Our target was the Ig-like C1-type domain of the human hereditary hemochromatosis protein.

Its sequence: PPLVKVTHHVTSSVTTLRCRALNYYPQNITMKWLKDKQPMDAKEFEPKDVLPNGDGTYQGWITLAVPPGEEQRYTCQVEHPGLDQPLIVIWE

The starting antibody Fv, with each chain numbered sequentially: VH: QITLKESGPTLVKPTQTLTLTCTFSGFPLTRPFVEISWIRQPPGKALEWLASIYGSYPNVYNPSLKSRLTVTKDTSKNQVVLTMTNMDPVDTATYYCARGGEYSLEYWGQGTLVTVSS VL: DIQMTQSPSSLSTSVGDRVTITCRASQDIDNYLAWYQQKPGKAPKLLIYDADRLESGVASRFSGSGSGTDFTFTISSLQPEDVATYFCQQEYIITWTFGQGTKLEIK

Folding the sequences together gives this model.
Amino acid sequence: PPLVKVTHHVTSSVTTLRCRALNYYPQNITMKWLKDKQPMDAKEFEPKDVLPNGDGTYQGWITLAVPPGEEQRYTCQVEHPGLDQPLIVIWE
Amino acid sequence: QITLKESGPTLVKPTQTLTLTCTFSGFPLTRPFVEISWIRQPPGKALEWLASIYGSYPNVYNPSLKSRLTVTKDTSKNQVVLTMTNMDPVDTATYYCARGGEYSLEYWGQGTLVTVSS
Amino acid sequence: DIQMTQSPSSLSTSVGDRVTITCRASQDIDNYLAWYQQKPGKAPKLLIYDADRLESGVASRFSGSGSGTDFTFTISSLQPEDVATYFCQQEYIITWTFGQGTKLEIK
Repeated sequence: PPLVKVTHHVTSSVTTLRCRALNYYPQNITMKWLKDKQPMDAKEFEPKDVLPNGDGTYQGWITLAVPPGEEQRYTCQVEHPGLDQPLIVIWE
Repeated sequence: QITLKESGPTLVKPTQTLTLTCTFSGFPLTRPFVEISWIRQPPGKALEWLASIYGSYPNVYNPSLKSRLTVTKDTSKNQVVLTMTNMDPVDTATYYCARGGEYSLEYWGQGTLVTVSS
Repeated sequence: DIQMTQSPSSLSTSVGDRVTITCRASQDIDNYLAWYQQKPGKAPKLLIYDADRLESGVASRFSGSGSGTDFTFTISSLQPEDVATYFCQQEYIITWTFGQGTKLEIK
């Protein structure tokens, strides 16, 4: 199953959120951002990237720019064959 | 304030099992996304990651040492325990526990030197 | 198994000088690289994450750059309290590895 981490970088005008799914197999994975628990349209954030780790596992991520101070409104949802149900992740 | 402290024996004989405890404060282990890692450093050598606990995710172990390592947590005591079997003199090192913050390993314990000798 | 190679292994220079340390990864690790400072008898201290981001509370004379396989750590003007060993670490895969370290001394 994927290990999921969310991080952020803050500037004076923009906060960038990144949701990483780590060490998963197989490579099929669905990742999306939720705003106020509602799924965001895929065109509202950067397309998912997936890369092989070199050991038969994969990692992937999605990125979203949000207004500073609104970070807690957003969560990352990950679906993967190794998960019994979708994983919902926030940063701290 | 977040703090971590390693405790356990400082001298272990070859073939024995090492048990180290990481006690932390300022942050409960029951929080989602908490990452606690064990890292060791032989005298004068590079750091070597051993294992990590991350929420409800299965524990992750250094593949070269996986058969010898077990990490467990006790949420009621805010403790993470490392067990390493079949100790050898080459395992002599300072053992650290560390907590991942939002990025990388932001919080480290002071470390405890474990010497493995007859 | 991503190997991290640091250069140089040791460095001796003067207060006020610019210090440059490099770290090379055996495969592309994007920007998932951290730099740590370790003083004698102390645990490592995080300085730089994501290759070029300064950790909160860390002096602005420290910086990082690079992506892919080649990374650079810089101290713009060396201070006496910067005597330490510096390590890089890849965070691209969950099986973390560290560079062997660079020992920095003052002449």

Every structure and binding outcome here was predicted by computation, not measured.

The first candidate was heavy E102→N, in CDR-H3. The glutamate lay against target T7 and hydrogen-bonded to both the backbone and side chain of target H8. Predicted binding was reduced, so the starting design remained the baseline. The variant could not be placed reliably on the target, which left the cause open.

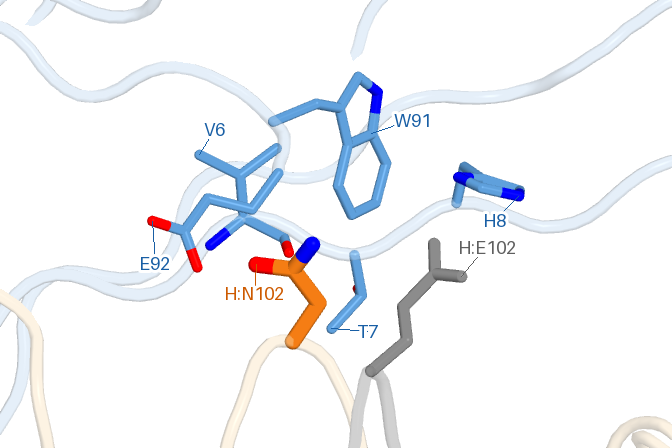
Heavy E102→N near target T7 and H8, with the old side chain gray, the new one orange and target residues blue. The close-ups each come from a single predicted structure, whose polar contacts are dashed; the text follows the consensus of the predictions, so the two can differ.

Next came light D30→H, in CDR-L1, where the aspartate only grazed target R18. This swap was predicted to strengthen binding and became the baseline. The histidine itself just brushed target L51, but its neighbors adjusted. Light Y32 gave up a hydrogen bond to target R18 and settled against target W61, light D50 formed a salt bridge with that arginine, and light Y92 bonded to the backbone of target P52. The benefit may therefore have been indirect.

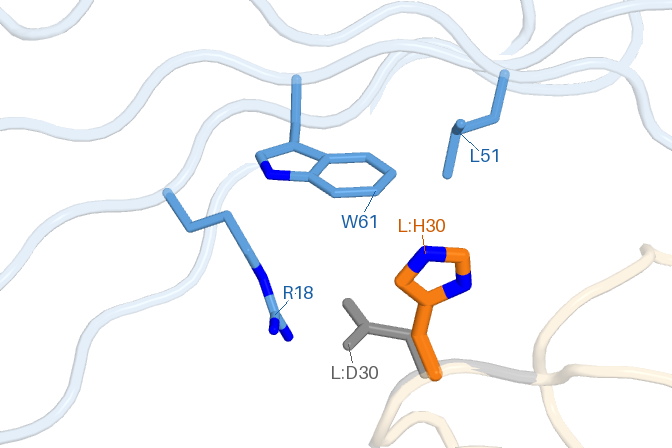
Light D30→H beside target R18, L51 and W61.

Heavy R31→K + light Y32→M changed both chains. The CDR-H1 arginine had a salt bridge with target E92, and the tyrosine rested on target R20 and W61. Predicted binding was essentially unchanged, and neither swap was kept. The lysine bonded to the backbone of target W91 and E92, while methionine covered the same residues as tyrosine. Gains and losses elsewhere may have canceled out.

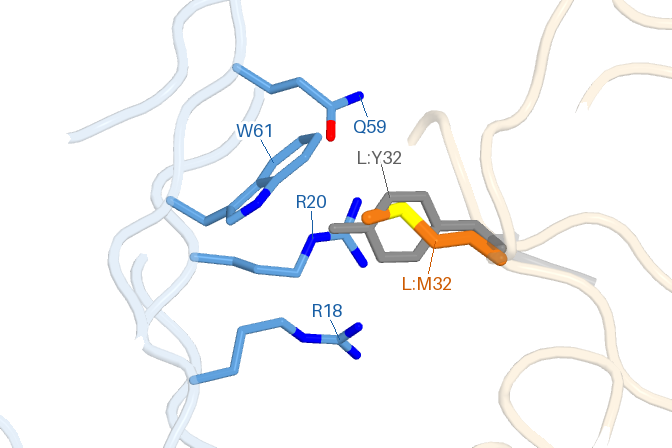
Light Y32→M among target R18, R20, Q59 and W61.

Heavy F33→I replaced a CDR-H1 ring that leaned on target V89. It scored about level with the baseline, which stayed. Isoleucine touched target E92 instead, and heavy R99 gained a salt bridge to that glutamate, suggesting that the ring was not essential.

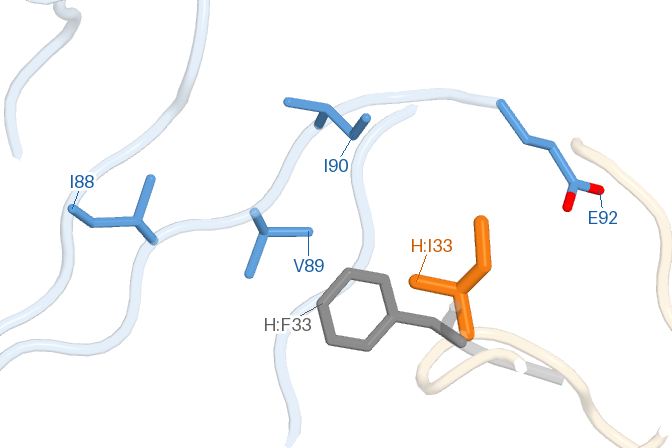
Heavy F33→I alongside target I88, V89, I90 and E92.

What about light D50→F? This CDR-L2 aspartate held the salt bridge to target R18. The candidate scored far below the baseline and had no dependable binding arrangement. A bulky, uncharged ring cannot balance an arginine's charge, so the lost pairing, perhaps with crowding, was a plausible cause.

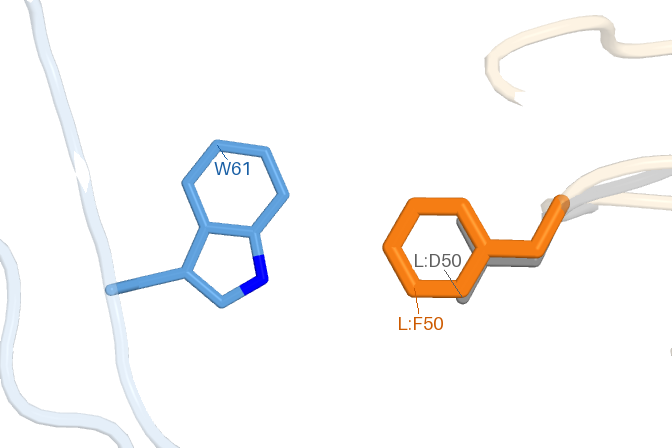
Light D50→F with target W61, the old binder overlaid on the new pose.

In heavy Y54→L + light R53→L, the CDR-H2 tyrosine had lain against target L3 and K5, and the CDR-L2 arginine against target H9. Predicted binding was sharply reduced, and the modeled placement was uncertain. Leucine may have lacked the reach of either original residue, but the two effects could not be separated.

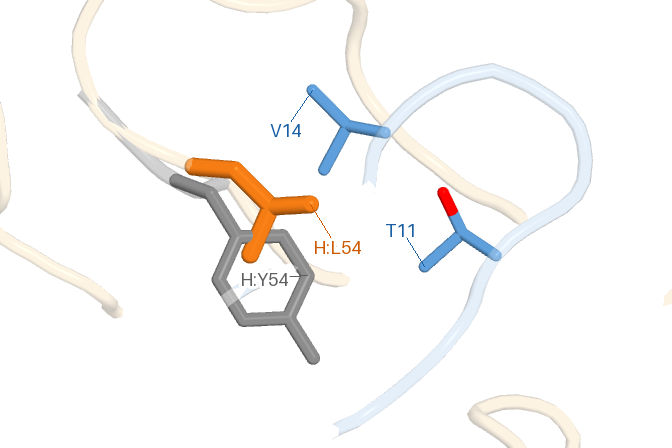
Heavy Y54→L with target T11 and V14, the old binder superimposed on the new pose.

Light Y32→D put an acid where the ring had covered target R20 and W61. This was predicted to weaken binding greatly, and no trustworthy complex emerged. You might expect an acid to suit a nearby arginine, but aspartate is short and costly to remove from water, and it probably could not replace the tyrosine's packing.

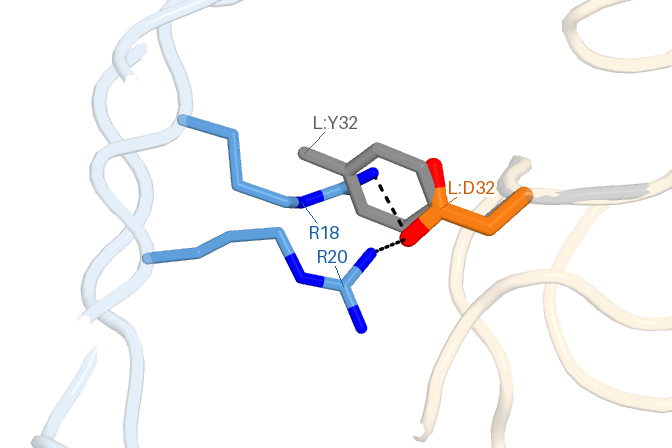
Light Y32→D near target R18 and R20, the old binder laid over the new pose.

Back in CDR-H3, heavy Y103→H altered a residue that touched target H8 and hydrogen-bonded to its backbone. The candidate scored slightly above the baseline and replaced it. Histidine only skimmed target H8 and H9, and some contacts elsewhere disappeared, so the contacts did not explain this small gain.

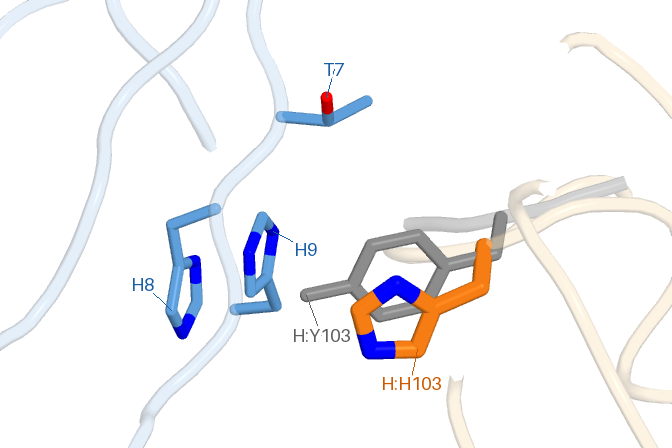
Heavy Y103→H next to target T7, H8 and H9.

Then came heavy E102→Q + light Y92→D. The glutamate bonded to target H8 and touched target W91. The CDR-L3 tyrosine used its backbone to bond to target R20 and Q59, lay against target L51 and Q59, and bonded to the backbone of target P52. Together the swaps scored far below the baseline, with no reliable placement. Losing such a well-connected tyrosine was a reasonable suspect, although neither swap was tested alone.

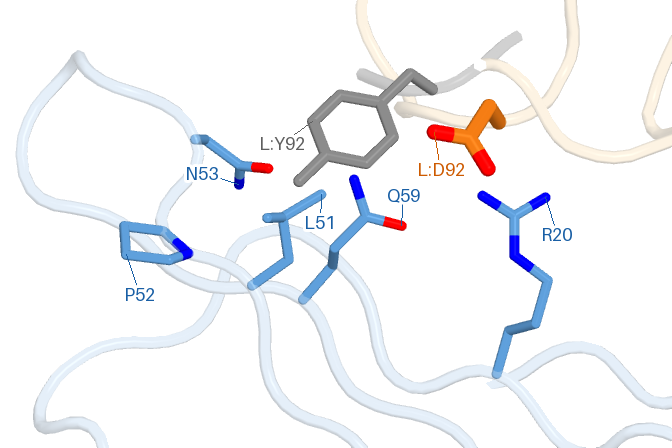
Light Y92→D among target R20, L51, P52, N53 and Q59.

Heavy R31→H replaced an arginine that by now only grazed target E92. Predicted binding was about the same, and the baseline stood. Histidine rested against that glutamate, while heavy Y54 lost contact with target K5. A positive charge at heavy position 31 seemed dispensable.

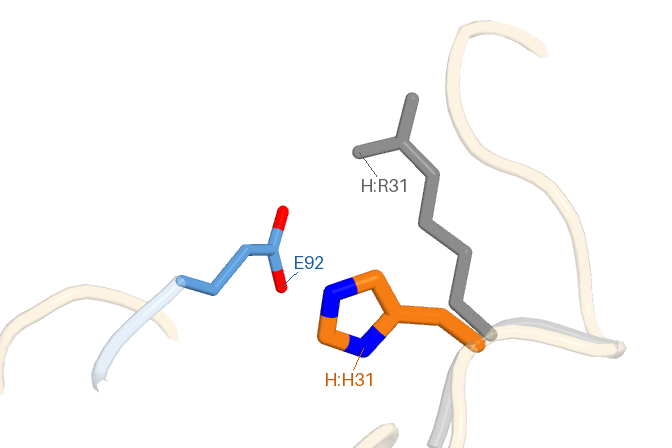
Heavy R31→H beside target E92.

Light Y32→Q exchanged the ring, then touching target R18, R20 and W61, for an amide. It left predicted binding roughly unchanged and was not carried forward. Glutamine lay along target R20 and hydrogen-bonded to it, perhaps compensating for the lost packing. Like methionine, it was neutral and longer than aspartate, which may explain why it was tolerated.

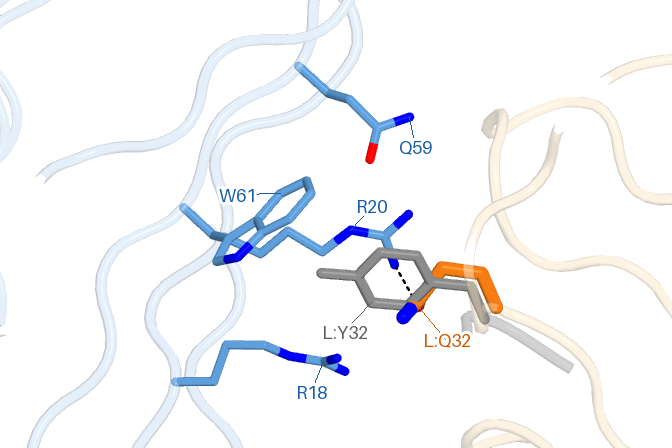
Light Y32→Q with target R18, R20, Q59 and W61.

Light I93→F enlarged a CDR-L3 side chain that sat against target N53. Predicted binding was greatly reduced. There was no convincing arrangement to inspect, but the ring may have been too large, or poorly shaped, for the space beside that target loop.

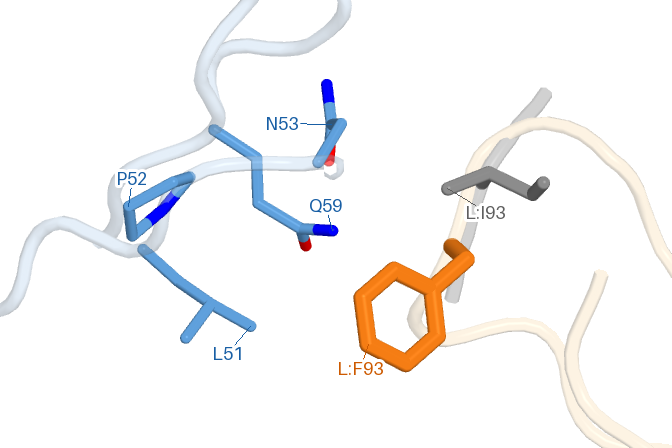
Light I93→F near target L51, P52, N53 and Q59.

Heavy R31→G + heavy E102→N removed the arginine that brushed target E92 and shortened the residue that bonded to target H8 and touched target W91. The pair was predicted to strengthen binding and became the baseline. Glycine made no lasting contact. Asparagine kept the hydrogen bonds to target H8 and lay against target T7, while the backbone of neighboring heavy G101 gained a bond to target K5.

Remember that the same asparagine swap had scored below the starting design. Its effect may have depended on the glycine or on the histidines adopted since, or the glycine may have supplied the gain. Neither swap could take the credit alone.

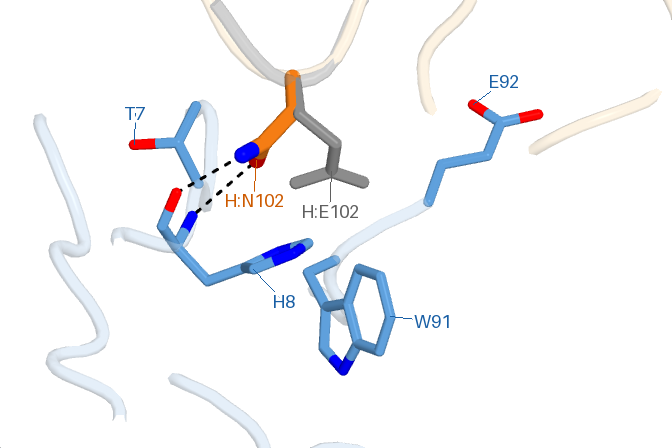
Heavy E102→N among target T7, H8, W91 and E92.

Light H30→L replaced a histidine that now rested on target W61. This candidate scored below the baseline. Leucine touched both target L51 and W61, but light Y32 lost its contact with that tryptophan, heavy G101 its bond to target K5, and heavy N102 its contact with target T7. Local hydrophobic packing apparently came at the expense of the wider fit.

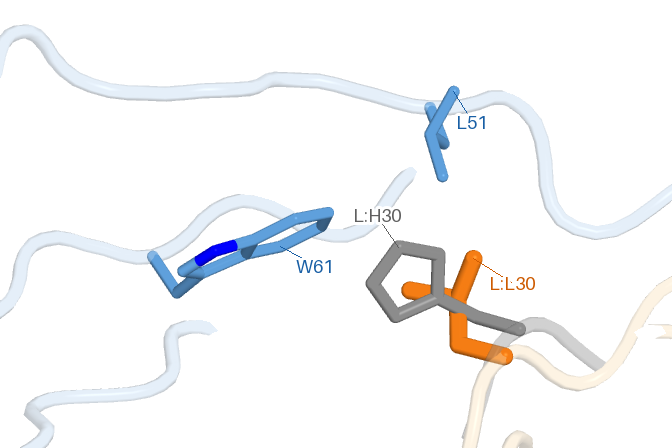
Light H30→L beside target L51 and W61.

Light Y32→F removed just the hydroxyl from the ring lying on target R20 and W61. Predicted binding was improved, and the swap was kept. Phenylalanine touched the same residues, so the contacts alone gave no explanation. The hydroxyl had no hydrogen bond to the target in the baseline, and removing it may have made the ring easier to bury.

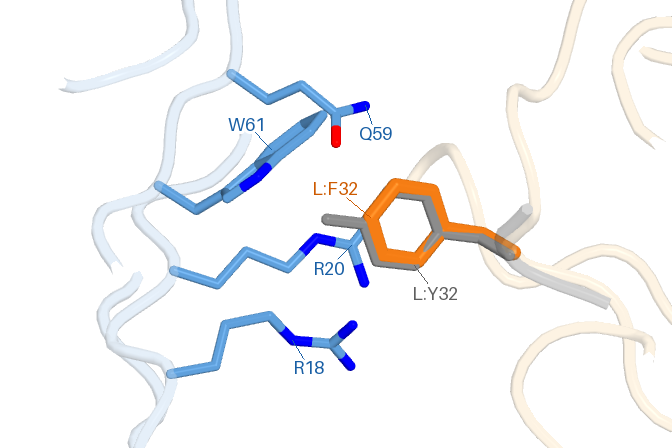
Light Y32→F among target R18, R20, Q59 and W61.

That left the best design overall, carrying heavy R31→G + E102→N + Y103→H and light D30→H + Y32→F. It scored far above the start, with moderate confidence in its predicted interface.

Its sequence: VH: QITLKESGPTLVKPTQTLTLTCTFSGFPLTGPFVEISWIRQPPGKALEWLASIYGSYPNVYNPSLKSRLTVTKDTSKNQVVLTMTNMDPVDTATYYCARGGNHSLEYWGQGTLVTVSS VL: DIQMTQSPSSLSTSVGDRVTITCRASQDIHNFLAWYQQKPGKAPKLLIYDADRLESGVASRFSGSGSGTDFTFTISSLQPEDVATYFCQQEYIITWTFGQGTKLEIK

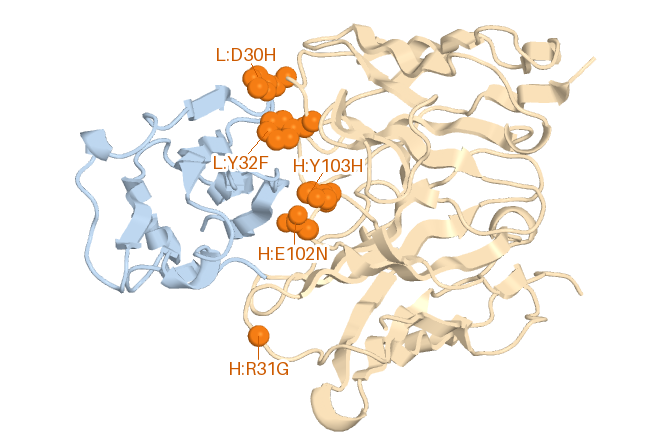
The whole final complex, with the target pale blue, the binder pale orange and side chains that differ from the start as orange spheres.

So what did this target want from a binder? On the light chain, the predictions favored histidine at 30 against target L51 and W61, and a neutral side chain at 32 long enough to cover target R20, with phenylalanine the best tried. They also favored keeping light D50 paired with target R18, light Y92 across target L51 and Q59, and light I93 beside target N53.

On the heavy chain, the favored design had a hydrogen-bonding side chain at 102 facing target H8, specifically asparagine in the company of glycine at 31 and histidine at 103. Heavy Y54 and Y57 covered target L3, while heavy E35 and R99 formed salt bridges with target K5 and E92, respectively, though none of these was tested individually. Heavy positions 31 and 33 tolerated change.

The predictions argued against phenylalanine at light 50 or 93, aspartate at light 32 and leucine at light 30, as well as the pairs heavy Y54→L + light R53→L and heavy E102→Q + light Y92→D. They favored judging each swap together with its neighbors, because a side chain that touched more of the target did not always improve predicted binding.